A phenylalanine in a surface loop was the most distinctive residue of this site, offering an aromatic ring for a binder to gather around. It belonged to the target, a zinc-ribbon domain-containing protein from Lachnospiraceae. All structures and binding outcomes described here came from computational prediction, not from measurement.

Target sequence: MSLIKCPECGNEISDKAAACPRCGCPINNPSDDQEKIIMSGLCNRVKNAFFVQNGSALLTNKRFIYMKHSLPKTFVLGAFVNLTKGDFEFDIPISQILSIEDGKQGISKTIMINTVDGLKYNFYFTKREEWKIAFGNLLKK

Starting binder, a 69-residue minibinder: QSIKKILKKILFILFNYAFIYFIQKLEELQEEYEKNPSEEIEKKMEELVERFEEMQKAFRQIYKIIESL

Computed backbone of the complex, before any changes:
């Protein structure tokens, strides 16, 4: 916990304040940093030729999140998930995604996610083309 | 050793047809759930996933048997 000076008026304020009480300058604006869900759906992770992990995925403005099917209550799409605690199998920050490539599992077409540190993930999505477009929009920058 | 290779190919083909069948059935249940959410449909989806996971274990066991030939 510390005190900082407002960059607009110089008033001392908490570094946790949402806005300066003197001049109204925004200091912390959680809505600007809020993680927002862009897409969700069934997603199967192909781990090897005879090992397909069943699950769901979320794509947010910050990361791709993979979850195993173990939660039938919120089985799927658009549900609120506690994204601040790891109640998911793993995530991949958008900044860590190097590229998206076409992949396969037998005759089924998949999406390969390649990370900047050299990892590769193979995912089957029912709505494969929609997921490719969503990834493309996020990776444009 | 050509028999091992043929058996592995057959096993992989069978596995991928089973995967396609499983995905198709899961998608049908998901669509039904989205229209009419119910505990019954959730249970059917869970049972389907459990059956597919058990089947995958069986395929991996068969693969081990083929390797040991």
């Amino acid at each position: 916990m510390s005190l900082i000076k407002c960059p607009e008026c110089g008033n001392e304020i908490s570094d946790k304040a949402a806005a300066c009480p003197r001049c109204g300058c925004p200091i912390n604006n959680p809505s600007d940093d809020q993680e927002k869900i862009i897409m969700s759906g069934l997603c199967n992770r192909v781990k090897n030729a005879f090992f397909v992990q069943n699950g769901s995925a979320l794509l947010t403005n910050k990361r791709f999140i993979y979850m195993k099917h173990s939660l039938p209550k919120t089985f799927v799409l658009g549900a609120f998930v506690n994204l601040t605690k790891g109640d998911f199998e793993f995530d991949i920050p958008i900044s860590q995604i190097l590229s998206i490539e076409d992949g396969k599992q037998g005759i089924s077409k998949t999406i390969m996610i390649n990370t900047v540190d050299g990892l590769k993930y193979n995912f089957y999505f029912t709505k494969r083309e929609e997921w490719k477009i969503a990834f493309g929009n996020l990776l444009k920058k | 050793q050509s028999i091992k290779k043929i058996l592995k190919k057959i096993l992989f083909i069978l596995f991928n047809y089973a995967f396609i069948y499983f995905i198709q059935k899961l998608e049908e249940l998901q669509e039904e759930y989205e229209k009419n959410p119910s505990e019954e449909i959730e249970k059917k989806m869970e049972e389907l996933v459990e059956r597919f996971e058990e089947m995958q274990k069986a395929f991996r066991q068969i693969y081990k048997i083929i390797e040991s030939l």

That phenylalanine was target F50, surrounded in the starting model by binder L11, F12 and F15 from helix 1, and F59, R60 and Y63 from helix 2. Both helices continued across the target's strands, near V52, N54, Y124 and L42. Every replacement below was made in the binder, and each mutant was built from and compared with the best design so far.

## Mutant 1: R60Y

With R60Y, predicted affinity fell. In helix 2, the arginine had lain against target F50 and hydrogen-bonded to its backbone, whereas tyrosine found no lasting contact. A long, flexible hydrogen-bond donor probably suited this loop better than a rigid ring.

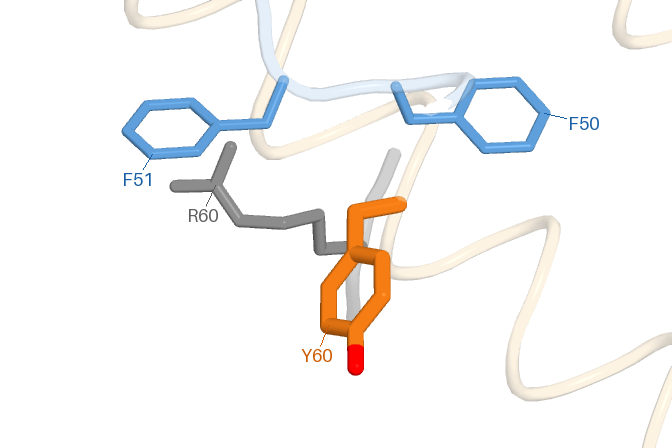
R60Y is shown near target F50 and F51, with the old side chain gray, the new one orange and target residues blue. Dashes in these pictures mark polar contacts in a single prediction; the description keeps to bonds found in a majority of the models.

## Mutant 2: L11A+E27A+E42D

L11A+E27A+E42D left predicted affinity about level. The helix 1 alanines gave up most of the contact with target F50 and the hydrogen bond to target T126. In helix 2, D42 stayed beside target P72 and added a salt bridge to K73. Losses and gains may have cancelled, and the starting design was retained.

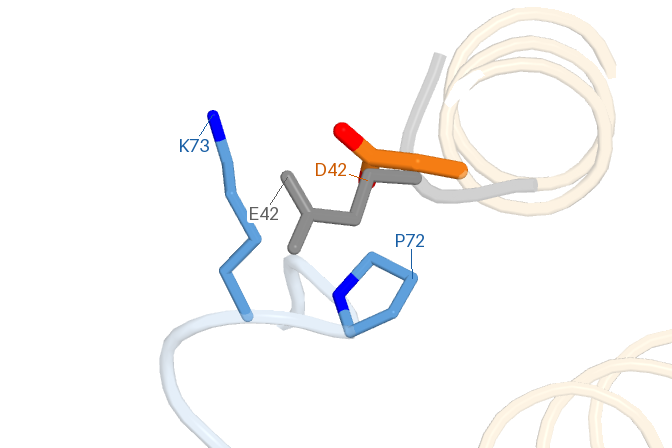
E42D is shown with target P72 and K73.

## Mutant 3: F15Y

F15Y ranked lower. The helix 1 phenylalanine had spanned target F50 and V52, but tyrosine reached only F50. Binder N16 also lost its hydrogen bond to target Q105. The added hydroxyl may have shifted the ring away from the nonpolar valine.

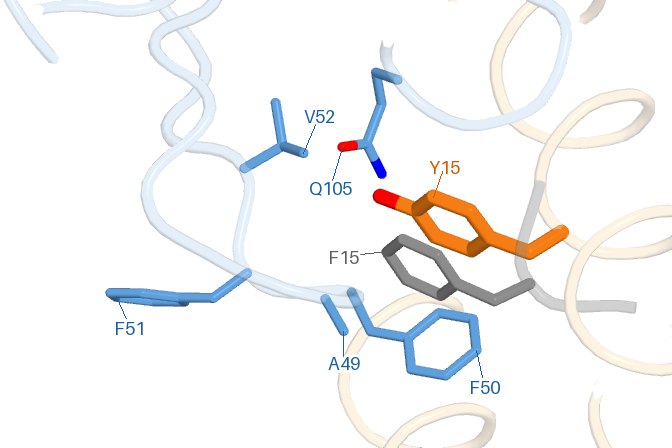
F15Y is shown among target A49, F50, F51, V52 and Q105.

## Mutant 4: F19A+E42F+Y63M

The modelled interaction held roughly steady with F19A+E42F+Y63M, and the starting design stayed. Removing the ring at 19 sacrificed contacts with target V52, Q105 and Y124, although the binder backbone there hydrogen-bonded to target N44. Binder F42 met target P72 and K73, and M63 preserved the contact with target F50. Binder I20 and I23 also gained contacts, perhaps compensating for the missing ring.

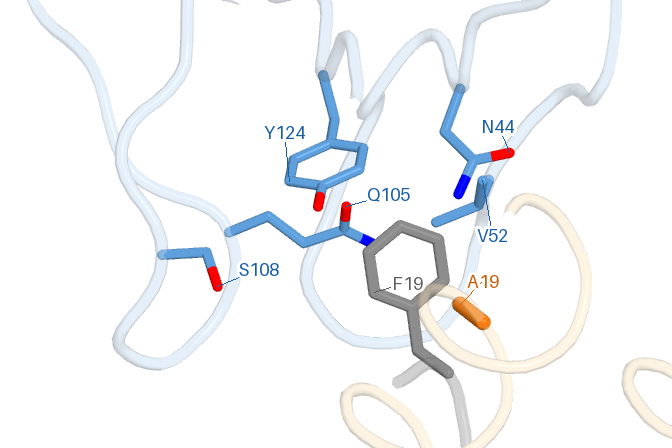
F19A is shown with target N44, V52, Q105, S108 and Y124.

## Mutant 5: Q30H

With Q30H, predicted affinity rose. Glutamine at this helix 1 position had touched target L42, and histidine reached both L42 and L77. Its flat ring plausibly gave the leucines a broader surface to rest against. This became the best design so far.

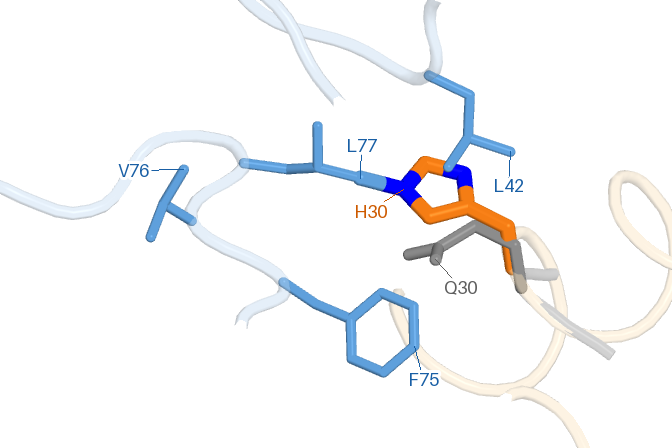
Q30H is shown with target L42, F75, V76 and L77.

## Mutant 6: E34L

E34L was predicted to boost binding. Neither side chain made a stable contact with the target, so the contacts did not explain the gain. Leucine might have stabilized helix 1 or removed an unhelpful charge. It was carried forward alongside H30.

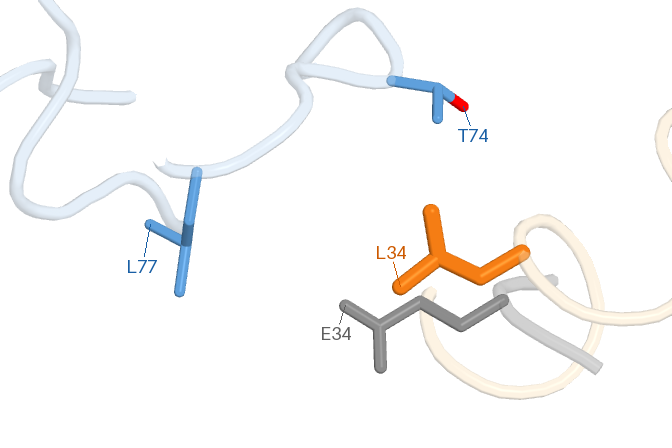
E34L is shown with target T74 and L77.

## Mutant 7: F15Y+I20L+Y63D

Predicted affinity was lower for F15Y+I20L+Y63D. Binder Y15 again missed target V52, while L20 kept the isoleucine's contact with target I107. Binder D63 still touched target F50, but put a charge where an aromatic ring had been. That could have been costly, though no single replacement could be blamed.

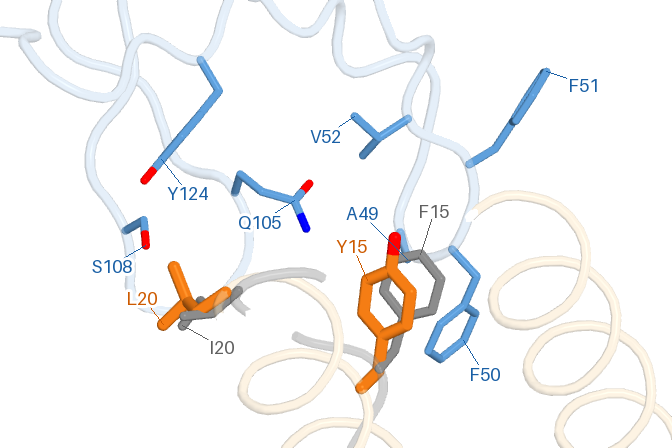
F15Y and I20L are shown with target F50, V52, Q105, Y124 and their neighbours.

## Mutant 8: F12S+F15Y+I23A

F12S+F15Y+I23A ranked about the same and was not adopted. Binder F12 had touched target A49, F50, Q105 and G106, but serine retained only F50. Binder Y15 lacked the contact with target V52, and A23 still reached target Y124. New polar links, from binder E31 to target K127 and binder E53 to target N54, may have offset the lost packing.

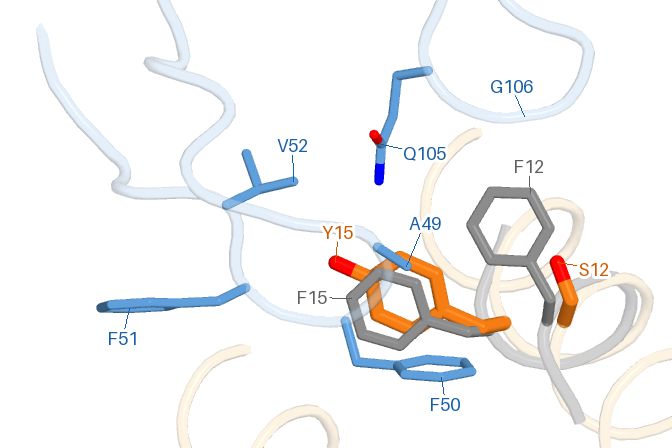
F12S and F15Y are shown with target A49, F50, V52, Q105 and G106.

## Mutant 9: F15Y

Tried alone on the design carrying H30 and L34, F15Y left predicted affinity essentially unchanged and was not kept. As in mutant 3, tyrosine held target F50 and lost V52. This time binder F52 gained contacts with target V52 and N54, possibly making up the difference. The cost of the hydroxyl seemed to depend on the surrounding design.

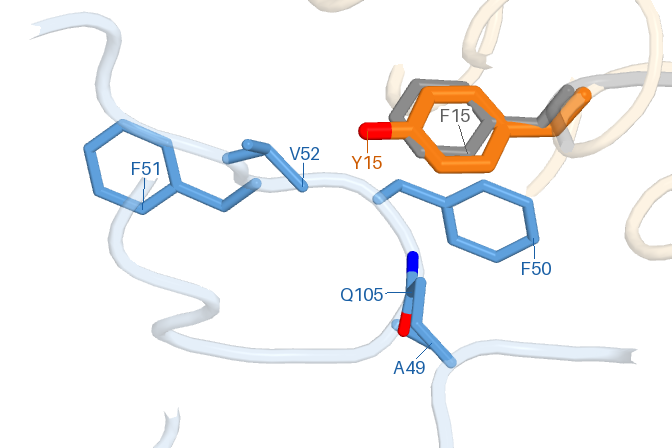
F15Y is shown beside target A49, F50, F51, V52 and Q105.

## Mutant 10: Q24N+V49T+F52H

The modelled interaction got stronger with Q24N+V49T+F52H. Binder position 24 had no lasting target contact before or after, and threonine at 49 loosened valine's contact with target N54. Nearby in helix 2, binder F52 had only grazed target V52 and N54, whereas H52 hydrogen-bonded to N54. That bond was an attractive explanation, but this mutant alone could not assign credit. All three replacements were carried forward.

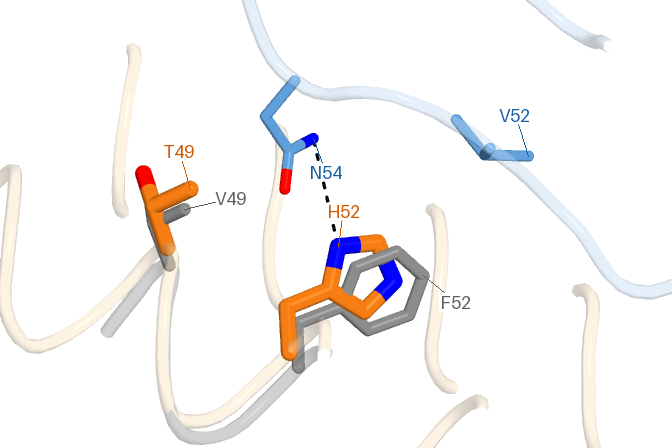
V49T and F52H are shown with target V52 and N54.

## Mutant 11: E27R+Y33F+Q56Y

With E27R+Y33F+Q56Y, predicted affinity fell sharply. Binder E27 had hydrogen-bonded to target T126, Y33 had rested against target K73, and Q56 had hydrogen-bonded to the backbone of target V52. The mutant could not be placed reliably on the target, so its contacts were unknown. Disturbing both hydrogen bonds together may have been too much.

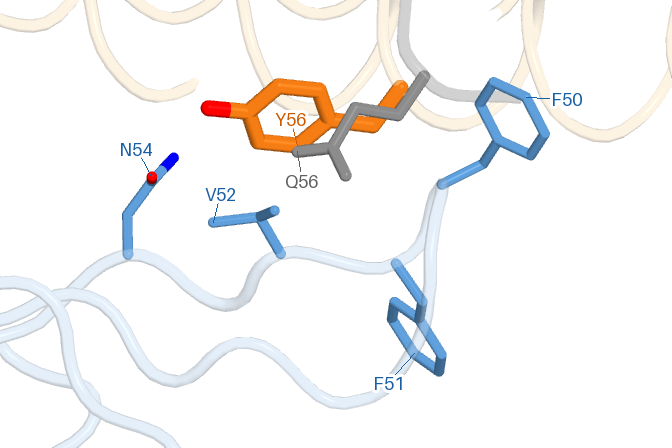
Q56Y is shown with target F50, F51, V52 and N54.

## Mutant 12: Q56E

Q56E was predicted to diminish binding. Glutamate in helix 2 kept both the contact with target V52 and the hydrogen bond to its backbone, so these did not explain the decline. Binder I20, I23 and L26 lost contacts while others formed. A charge is harder to shield from water than a neutral amide, which may have mattered here.

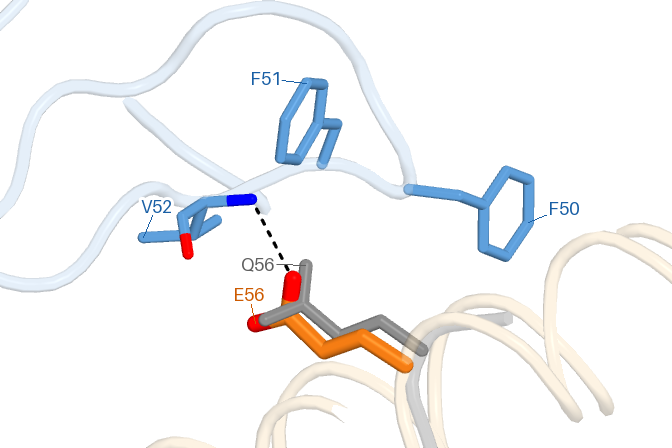
Q56E is shown with target F50, F51 and V52.

## Mutant 13: I23Q

I23Q ranked lower. The helix 1 isoleucine had nestled against target N44 and Y124. Glutamine kept Y124 and hydrogen-bonded to N44, while binder L26 moved from target N54 to L42. The new bond apparently did not repay the cost of putting a polar group in this spot.

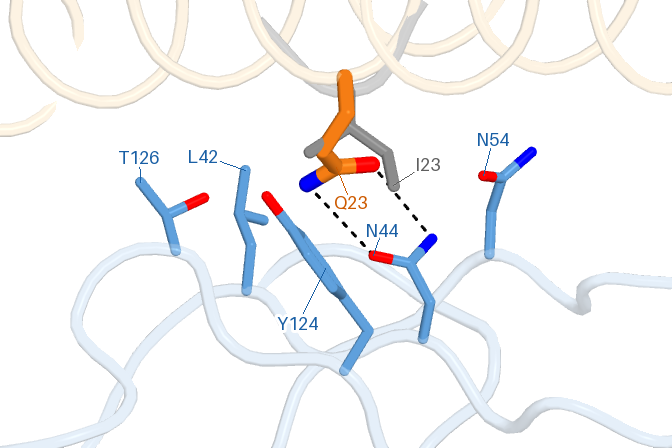
I23Q is shown with target L42, N44, N54, Y124 and T126.

## Mutant 14: H52F

Predicted affinity fell with H52F, which undid one replacement from mutant 10. Phenylalanine touched target V52 and N54 but could not make histidine's hydrogen bond to N54. This reversal isolated the value of binder H52, and suggested that the asparagine preferred a polar partner at this position.

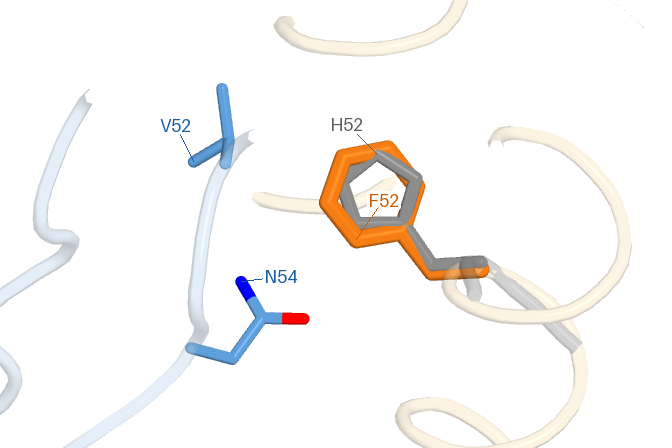
H52F is shown with target V52 and N54.

## Mutant 15: N16F+F19E+Y33R

The modelled interaction got much weaker with N16F+F19E+Y33R. Binder F16 touched target Q105 and G106 but lacked asparagine's hydrogen bond to Q105. Binder E19 lost target Y124 and brought a charge against V52, while R33 traded target K73 for V76. Since alanine at 19 had been tolerated in mutant 4, the charge was a likelier problem than the missing ring, though neither was tested alone.

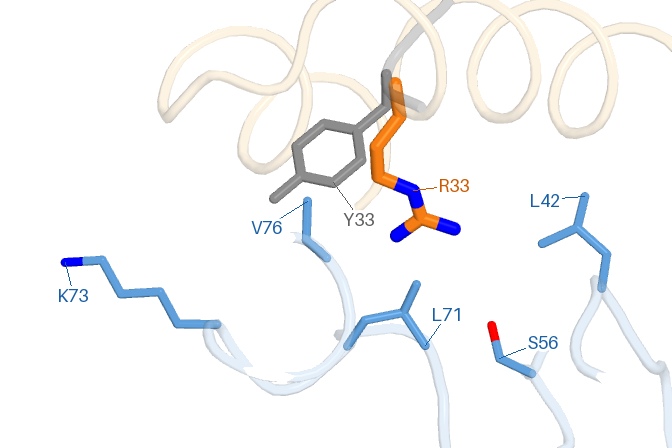
Y33R is shown with target L42, S56, L71, K73 and V76.

## Mutant 16: F15S+L26V+R60Y

F15S+L26V+R60Y ranked far lower. Serine at 15 lost target F50 and V52 and only brushed A49, while valine at 26 touched target L42 instead of N54. Binder Y60 lay against target F50 and F51 without arginine's backbone hydrogen bond. The binder shifted, and its F12 lost target A49, Q105 and G106. Weakening the grip on the F50 loop from both helices probably contributed.

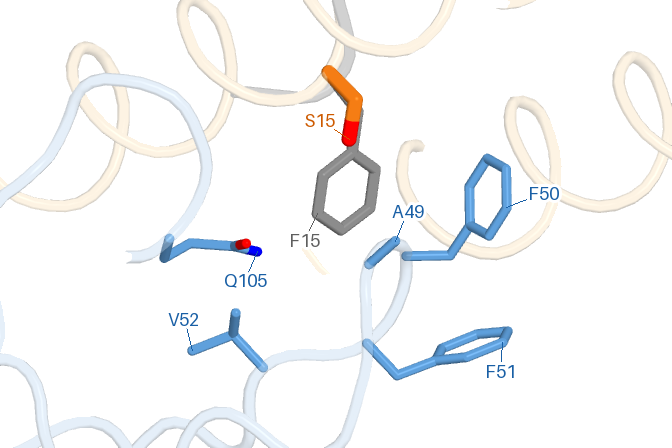
F15S is shown with target A49, F50, F51, V52 and Q105.

## Mutant 17: I20T+I23M+E27R

For I20T+I23M+E27R, predicted affinity was lower. Binder T20 lost target Y124 and only skimmed S108, whereas M23 preserved the contacts with target N44 and Y124. Binder R27 still touched target T126, but lost the hydrogen bond to it and the contact with L42. The changes at 20 and 27 were the likelier causes, but their effects could not be separated.

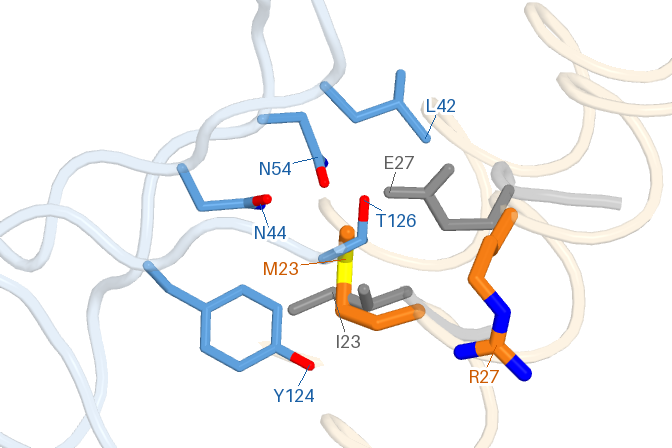
I23M and E27R are shown with target L42, N44, N54, Y124 and T126.

## What the predictions favored

The best design overall was mutant 10, carrying Q24N+Q30H+E34L+V49T+F52H. It ranked far higher than the start, and its interface was predicted with confidence.

Final sequence: QSIKKILKKILFILFNYAFIYFINKLEELHEEYLKNPSEEIEKKMEELTERHEEMQKAFRQIYKIIESL

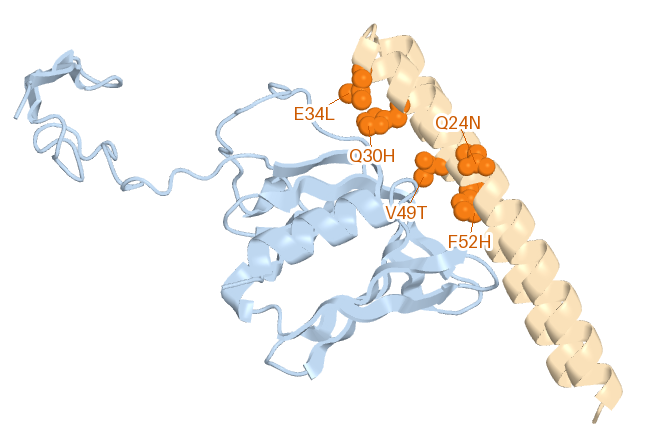
The whole final complex is shown with the target pale blue, the binder pale orange and the side chains that differ from the start as orange spheres.

The predictions favored a largely nonpolar cluster around target F50, made of binder L11, F12, F15 and Y63, with F15 also reaching target V52. Along the target's strands, binder F19, I20 and I23 covered Y124. Several of these positions tolerated smaller residues in combinations that gained contacts elsewhere, so not every large side chain appeared essential.

Around this packing, the predictions favored well-matched polar side chains: binder R60 for the backbone of target F50, neutral Q56 for the backbone of target V52, and H52 for target N54. Binder N16 and E27 bonded to target Q105 and T126, with less direct evidence that they were needed. Histidine at binder 30 was preferred beside target L42, although its contact with L77 did not persist, and leucine at binder 34 helped without any steady contact.

The replacements to avoid, by these predictions, were R60Y, Q56E, I23Q and H52F, while F15Y was at best neutral. Combinations that put acidic residues at binder 19 or 63, serine at 15 or arginine at 27 also ranked lower, though the blame there remained shared.